Client: Our target is a DUF503 domain-containing protein from Actinomycetes.

Target sequence: MAGRSTVTSHRPAGGVSGARPVLPDPVLARRHWVDARGRVGVKVFTGTLCADVRLGAVRSLKEKRSTIRPIVAEIQRRFSVSVAETGYHDLYRRAEIGVAVVSGEARQCRDVLDAVERLLASRPEIEILDVRRQLFSADD

Starting minibinder: SEEEKKLSKAIKEVHEKLLDNFDKLSAEELEKIMKKEVEEKSKNLSPENAEILKLAKKSFISQLKKAKS

In silico complex, binder last:
């Protein structure tokens, strides 16, 4: 498979999207589900995004920080995510930006990461070389 | 890839630890357990994936505090 087990958000209507009520409670306070063993549980999803970017105009590590820090801060301000530079710290024309989001709804993770990806794609000072996204749950 | 599988396993194990203890422990106790679990699982990850796991930890703790407040 393209085969990475990374889940993209593009999905045909496979199965009825029979809009089960969106649970209003915070992800870690849900106590309405009973698993197959008859135990009450909570659902937790973690979404991750890793963006490998190039900084074609940057000429020093100081200039790299001046380019990356505002982008990271904007993501952190606009979204309820954790974000940081996670790789290529020694290279001034390359960076990895890592993002994580936790929610009780898988769709919330996907929607937030979609928005983060759009923000990154909109920044002229970086060129996205690759984006890797993953979605995790305890039951999978 | 092998590195992606290790990260997936680490995150799943942190999820399981949280779920197993959610109703038994306070937010503070759960935070300590999650920090310890993340620290241990990070030892087996690439530096990049260890950073991703640390980011996931921060997000877990934020949601945990909301859930227990």
């Amino acid at each position: 498979m393209a085969g990475r087990s990374t889940v993209t958000s593009h999905r045909p209507a496979g199965g009825v999207s029979g809009a089960r009520p969106v649970l209003p409670d915070p992800v870690l306070a849900r106590r309405h589900w009973v698993d197959a063993r008859g135990r009450v549980g909570v659902k937790v999803f973690t979404g991750t995004l890793c963006a490998d970017v190039r900084l074609g105009a940057v000429r020093s590590l100081k200039e790299k920080r001046s380019t990356i820090r505002p982008i990271v801060a904007e993501i952190q301000r606009r979204f309820s995510v954790s974000v940081a530079e996670t790789g290529y710290h020694d290279l001034y024309r390359r960076a990895e930006i890592g993002v994580a989001v936790v929610s009780g709804e898988a769709r919330q993770c996907r929607d937030v990461l979609d928005a983060v990806e759009r923000l990154l794609a909109s920044r002229p000072e970086i060129e996205i070389l690759d984006v890797r996204r993953q979605l995790f749950s305890a039951d999978d | 890839s092998e590195e992606e599988k290790k990260l997936s396993k680490a995150i799943k194990e942190v999820h399981e630890k949280l779920l197993d203890n959610f109703d038994k422990l306070s937010a503070e106790e759960l935070e300590k357990i999650m920090k310890k679990e993340v620290e241990e699982k990070s030892k087996n990850l690439s530096p990049e994936n260890a950073e991703i796991l640390k980011l996931a930890k921060k997000s877990f703790i934020s949601q945990l505090k909301k859930a227990k407040s």

How does the binder sit?

Consultant: All structures and binding effects here are computed, not measured. The binder lays helices 1 and 3 against the target's strands and nearby loops. On helix 1, H15 nestles among target V44, F45 and F136 to A138, hydrogen bonding to T46 and the A138 backbone. Helix 3 runs from target T86 past S82 and V102 to L28.

Client: What does the binder mutant H15F+E51I+S59A do?

Consultant: Besides H15, it replaces two helix 3 residues: E51, resting on target T86, and S59, which touches target V101 and V102 and hydrogen bonds to S82 and A100. It is predicted to bind far more weakly. No reliable pose emerges; lost hydrogen bonds may contribute, but the three mutations cannot be separated.

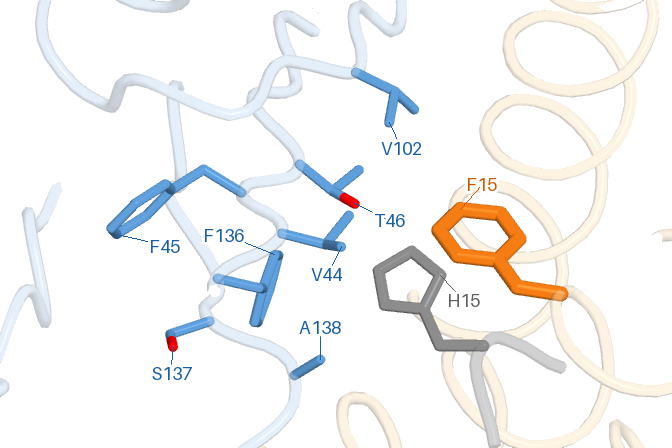
H15F near target V44, T46 and F136, with the old side chain gray, the new one orange and target residues blue. These views use one predicted model apiece and draw its polar contacts as dashes; the text follows the consensus of the predictions, so the two can differ.

Client: And K57A?

Consultant: K57, on helix 3, has no lasting contact with the target. The predicted effect is negative. Alanine makes none either, while binder H15 loses some contacts and S59 gains others, suggesting an indirect effect.

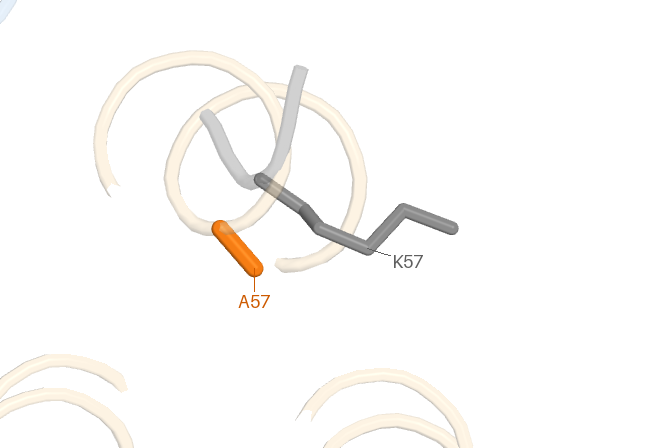
K57A, with no target residue close enough to draw.

Client: What about I11T+H15W+F22R?

Consultant: All lie on helix 1, where I11 touches target F136, H15 bonds to target T46, and F22 meets target L28. Predicted binding is much weaker, with no dependable placement. Losing nonpolar packing or enlarging the histidine could each be responsible.

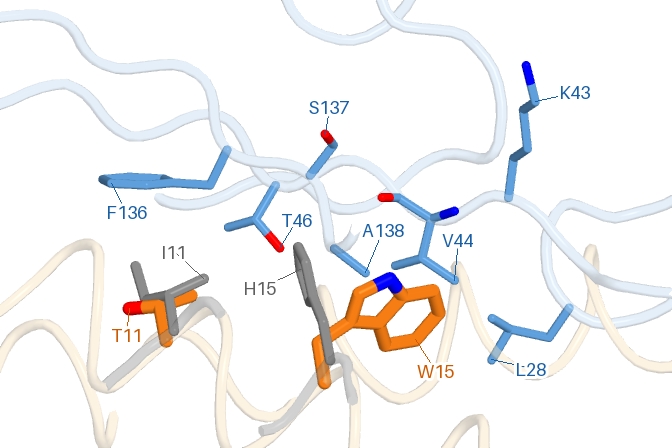
H15W and I11T, laid onto the earlier pose, near target V44, T46 and F136.

Client: How does S1Y+K58F+S59W fare?

Consultant: Binder S1 has no steady partner, K58 grazes target S82, and S59 sits against target A100 to V102. The predicted effect is strongly negative. The pose is uncertain, perhaps because tryptophan cannot fit so close to the strand.

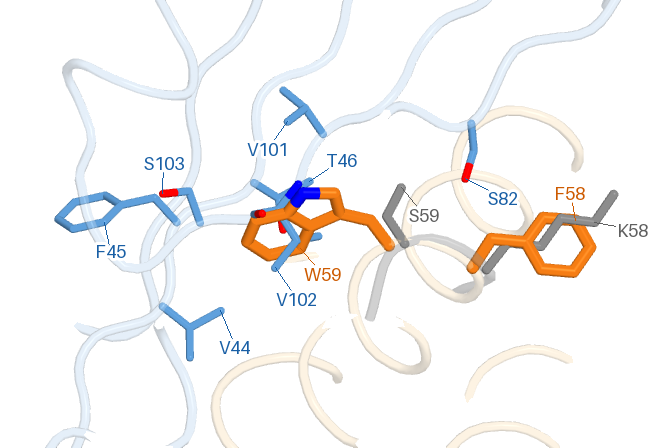
S59W and K58F, laid onto the earlier pose, near target S82, V101 and V102.

Client: And I11Y+L19R+L55M?

Consultant: I11 rests on target F136, L19 on target V42 and V44, and L55 on target S82, V83 and G98. This mutant is predicted to bind far more weakly and finds no clear pose. A charge between two valines is one possible cause.

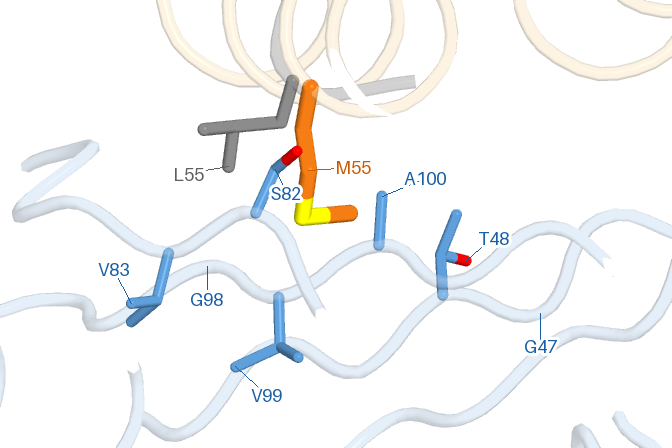
L55M, laid onto the earlier pose, near target S82, V83 and G98.

Client: What does S8F do alone?

Consultant: S8, on helix 1, lies against target F136. The predicted effect is large and negative. Without a trustworthy pose, I can only infer that a rigid, bulky ring suits this spot poorly, even beside an aromatic partner.

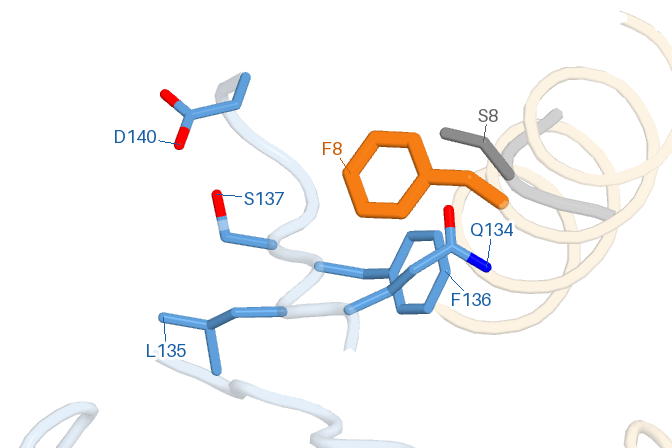
S8F, laid onto the earlier pose, near target Q134 and F136.

Client: How about E2K+E51A+S59V?

Consultant: Binder E2 makes no stable contact, E51 touches target T86, and S59 bonds to target S82 and A100. Binding is predicted to be much weaker, with no settled placement. Branched valine might crowd the strand, though the other mutations could matter too.

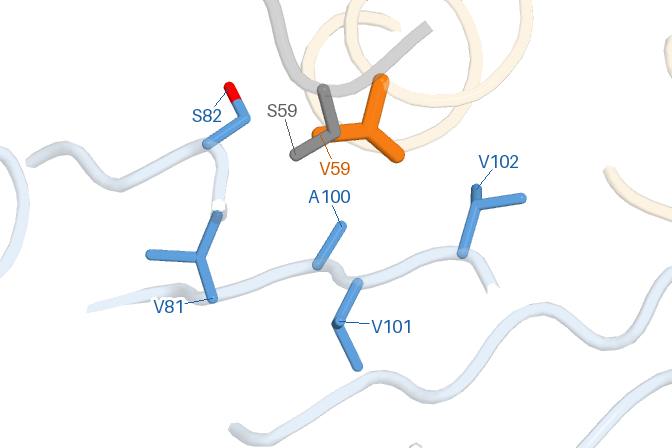
S59V near target S82, A100 and V102.

Client: And E51I by itself?

Consultant: E51 leans on target T86. Predicted binding is essentially unchanged, so the starting sequence remains the working design. Isoleucine touches the same threonine, suggesting that this contact needs no charge.

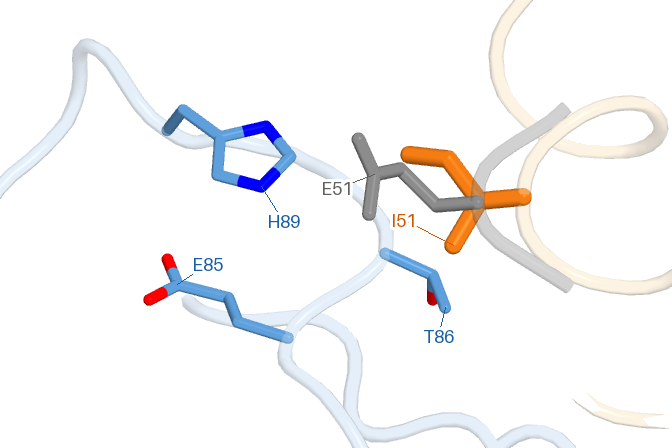
E51I near target E85, T86 and H89.

Client: What happens with L55F+S59T+F60L?

Consultant: These occupy the middle of helix 3: L55 on target S82 and V83, S59 on target V101 and V102, and F60 on target V44 and V102. The predicted effect is strongly negative, leaving no reliable pose. Reshaping three neighbors together may spoil a close fit.

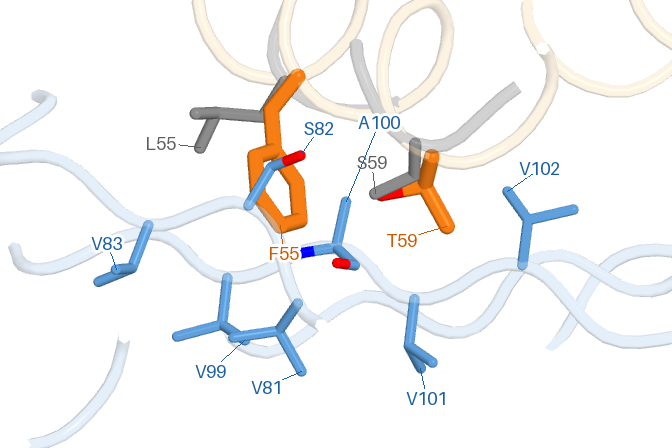
L55F and S59T, laid onto the earlier pose, near target S82, V83 and V102.

Client: And L7R+S8M+E16I?

Consultant: On helix 1, L7 brushes target Q134, S8 meets target F136, and E16 skims target A138. The mutant is predicted to bind far more weakly. Its placement is unresolved, and those modest contacts do not explain the loss.

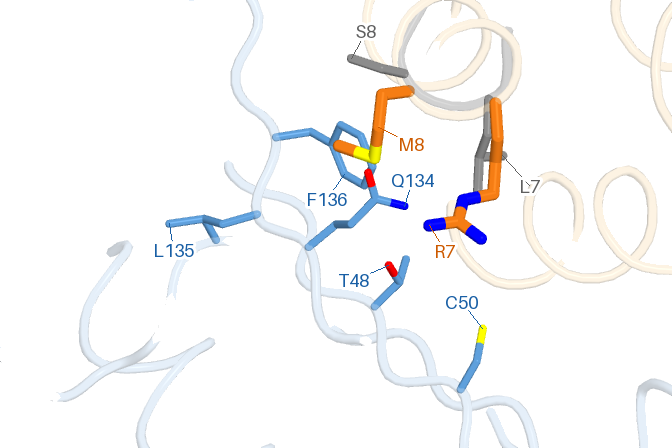
S8M and L7R, laid onto the earlier pose, near target Q134 and F136.

Client: What about H15F alone?

Consultant: H15 supplies the hydrogen bonds to target T46 and A138. Predicted binding is much weaker, and no convincing pose remains. Phenylalanine keeps a ring but lacks histidine's nitrogens, so those polar bonds probably matter.

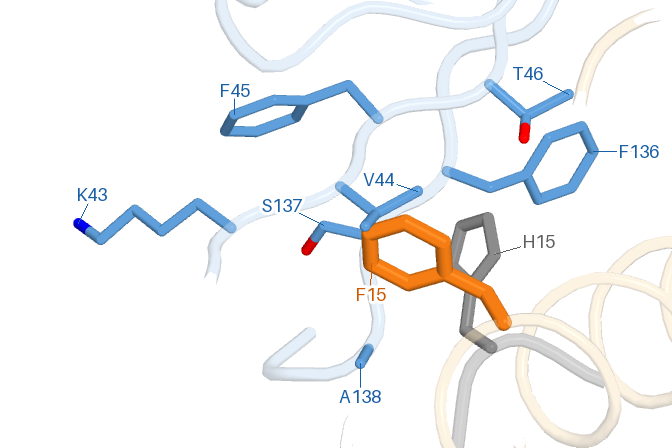
H15F, laid onto the earlier pose, near target T46, F136 and A138.

Client: And K12R?

Consultant: K12, on helix 1, touches target D140 and hydrogen bonds to its backbone. The predicted effect is negative. Arginine only grazes target A138 to D140, and binder H15 loses contact with target S137. Keeping the charge apparently does not preserve the geometry.

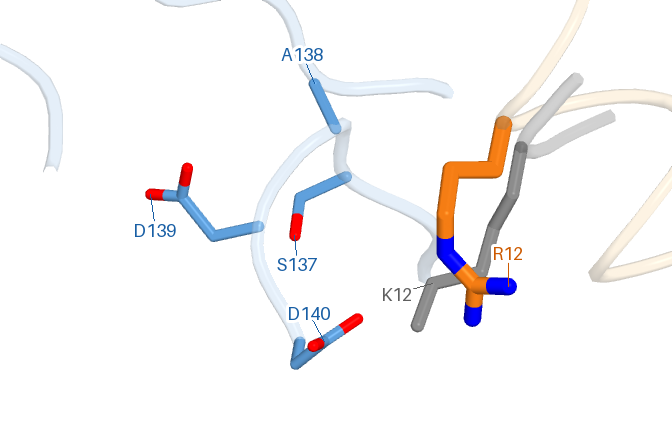
K12R near target A138, D139 and D140.

Client: How does I52P+L55Y+A67E do?

Consultant: Along helix 3, I52 covers target T48 and C50, L55 meets target S82 and V83, and A67 touches target L28. It is predicted to bind much more weakly, with no clear placement. Proline may disrupt the helix, though added bulk or charge could also hurt.

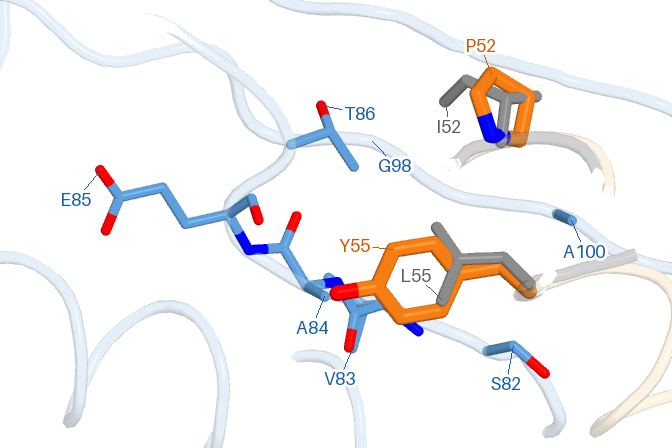
L55Y and I52P, laid onto the earlier pose, near target S82, V83 and T86.

Client: And E48K+E51I+S59A?

Consultant: E48, on helix 3, skims target T86, G87 and E96; E51 touches target T86; S59 bonds to target S82 and A100. This mutant is predicted to bind more tightly and becomes the working design. K48 forms a salt bridge with target E96, I51 keeps the T86 contact, and A59 fits against target V101 and V102 without serine's hydrogen bonds. Replacing like charges with an opposite pair plausibly helps, but E48K is not tested alone.

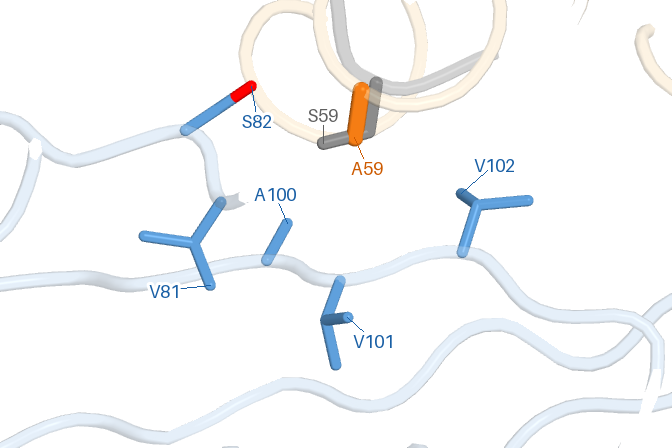
S59A near target S82, V101 and V102.

Client: From there, what does I52S do?

Consultant: In the working design, I52 rests on target C50. The predicted effect is strongly negative. Serine hardly reaches that cysteine, so the position probably needs nonpolar bulk.

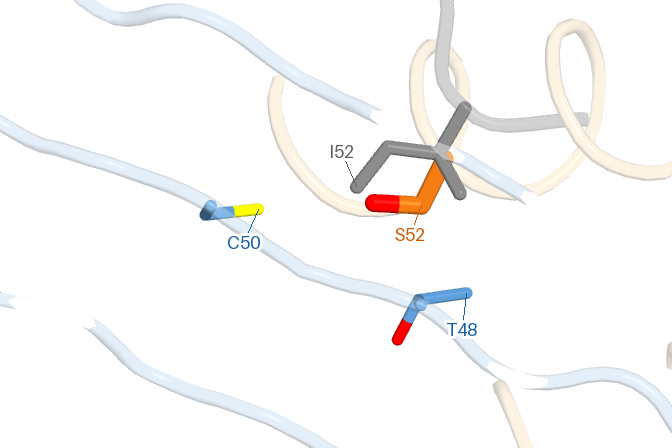
I52S near target T48 and C50.

Client: And F22M+L55S+A67I?

Consultant: Binder F22 and A67 lack steady contacts here, while L55 covers target S82, V83, A84 and G98. Predicted binding is far weaker, with no dependable pose. Losing leucine's broad packing is a likely cause, though unproven.

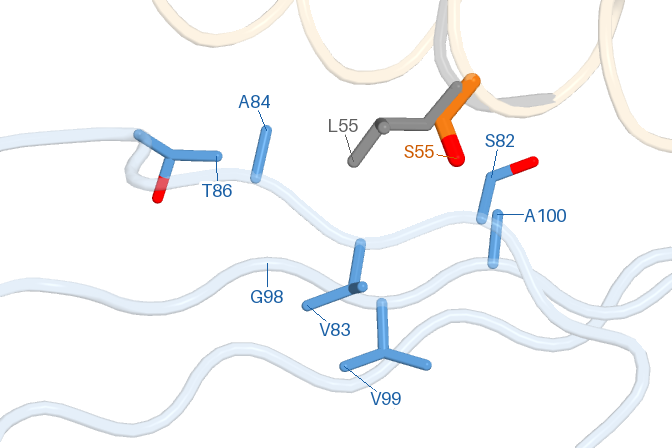
L55S, laid onto the earlier pose, near target S82, A84 and G98.

Client: What does H15F do in this background?

Consultant: Here H15 touches target V44 and bonds to T46. The mutant is predicted to bind much more weakly. Phenylalanine keeps V44 but loses the bond, and the pose shifts: binder E4 gains target Q134, while binder A59, F60 and Q63 each lose a contact. The histidine may help align both helices.

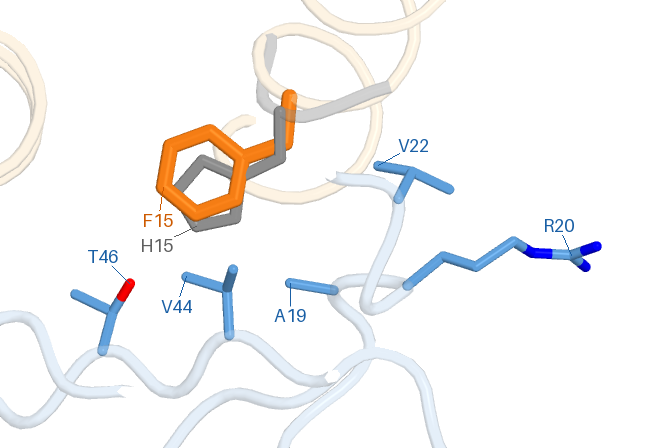
H15F near target V22, V44 and T46.

Client: And S8K?

Consultant: S8 still lies against target F136. The predicted effect is positive, and S8K joins the working design. Lysine touches the same ring, so the contacts do not explain the gain; its flexible chain may fit where phenylalanine does not.

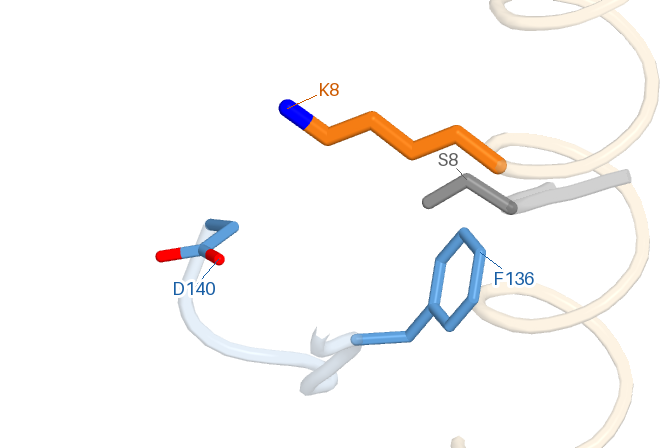
S8K near target F136 and D140.

Client: What about H15F with K8 present?

Consultant: H15 now contacts target V44, F45 and F136 to A138, bonding to T46 and A138. Predicted binding is far weaker. Phenylalanine retains only V44, and the binder shifts, gaining a salt bridge from its E4 to target R132 but losing contacts at target V27 and L28. The missing hydrogen bonds are again the likely reason.

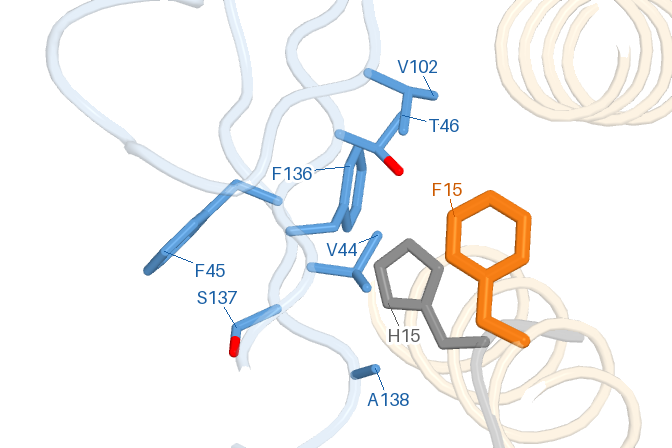
H15F near target V44, T46 and A138.

Client: Which design comes out best?

Consultant: The one carrying S8K+E48K+E51I+S59A, which has a confidently modelled interface and is predicted to bind far more tightly than the start.

Final sequence: SEEEKKLKKAIKEVHEKLLDNFDKLSAEELEKIMKKEVEEKSKNLSPKNAIILKLAKKAFISQLKKAKS

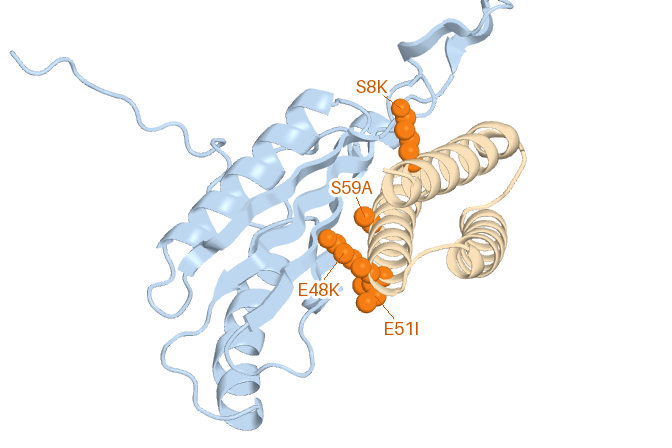
The final complex, with the target pale blue, the binder pale orange and the S8K+E48K+E51I+S59A side chains as orange spheres.

Client: So what does this target want from a binder?

Consultant: The predictions favor histidine at binder position 15, bonding to target T46, and nonpolar bulk at 52, against target C50. Binder I11, L19, F22, L55 and F60 supply further hydrophobic packing, though they are only changed in combinations. Lysine is favored at 8, beside target F136, and over arginine at 12. So is a combination of lysine at 48, facing target E96, with small alanine at 59, while 51 accepts glutamate or isoleucine.

The predictions argue against phenylalanine at 8 or 15, serine at 52, and alanine in place of K57, despite its lack of steady contacts. Larger residues at 59 also look unfavorable, although that evidence comes only from combined mutations.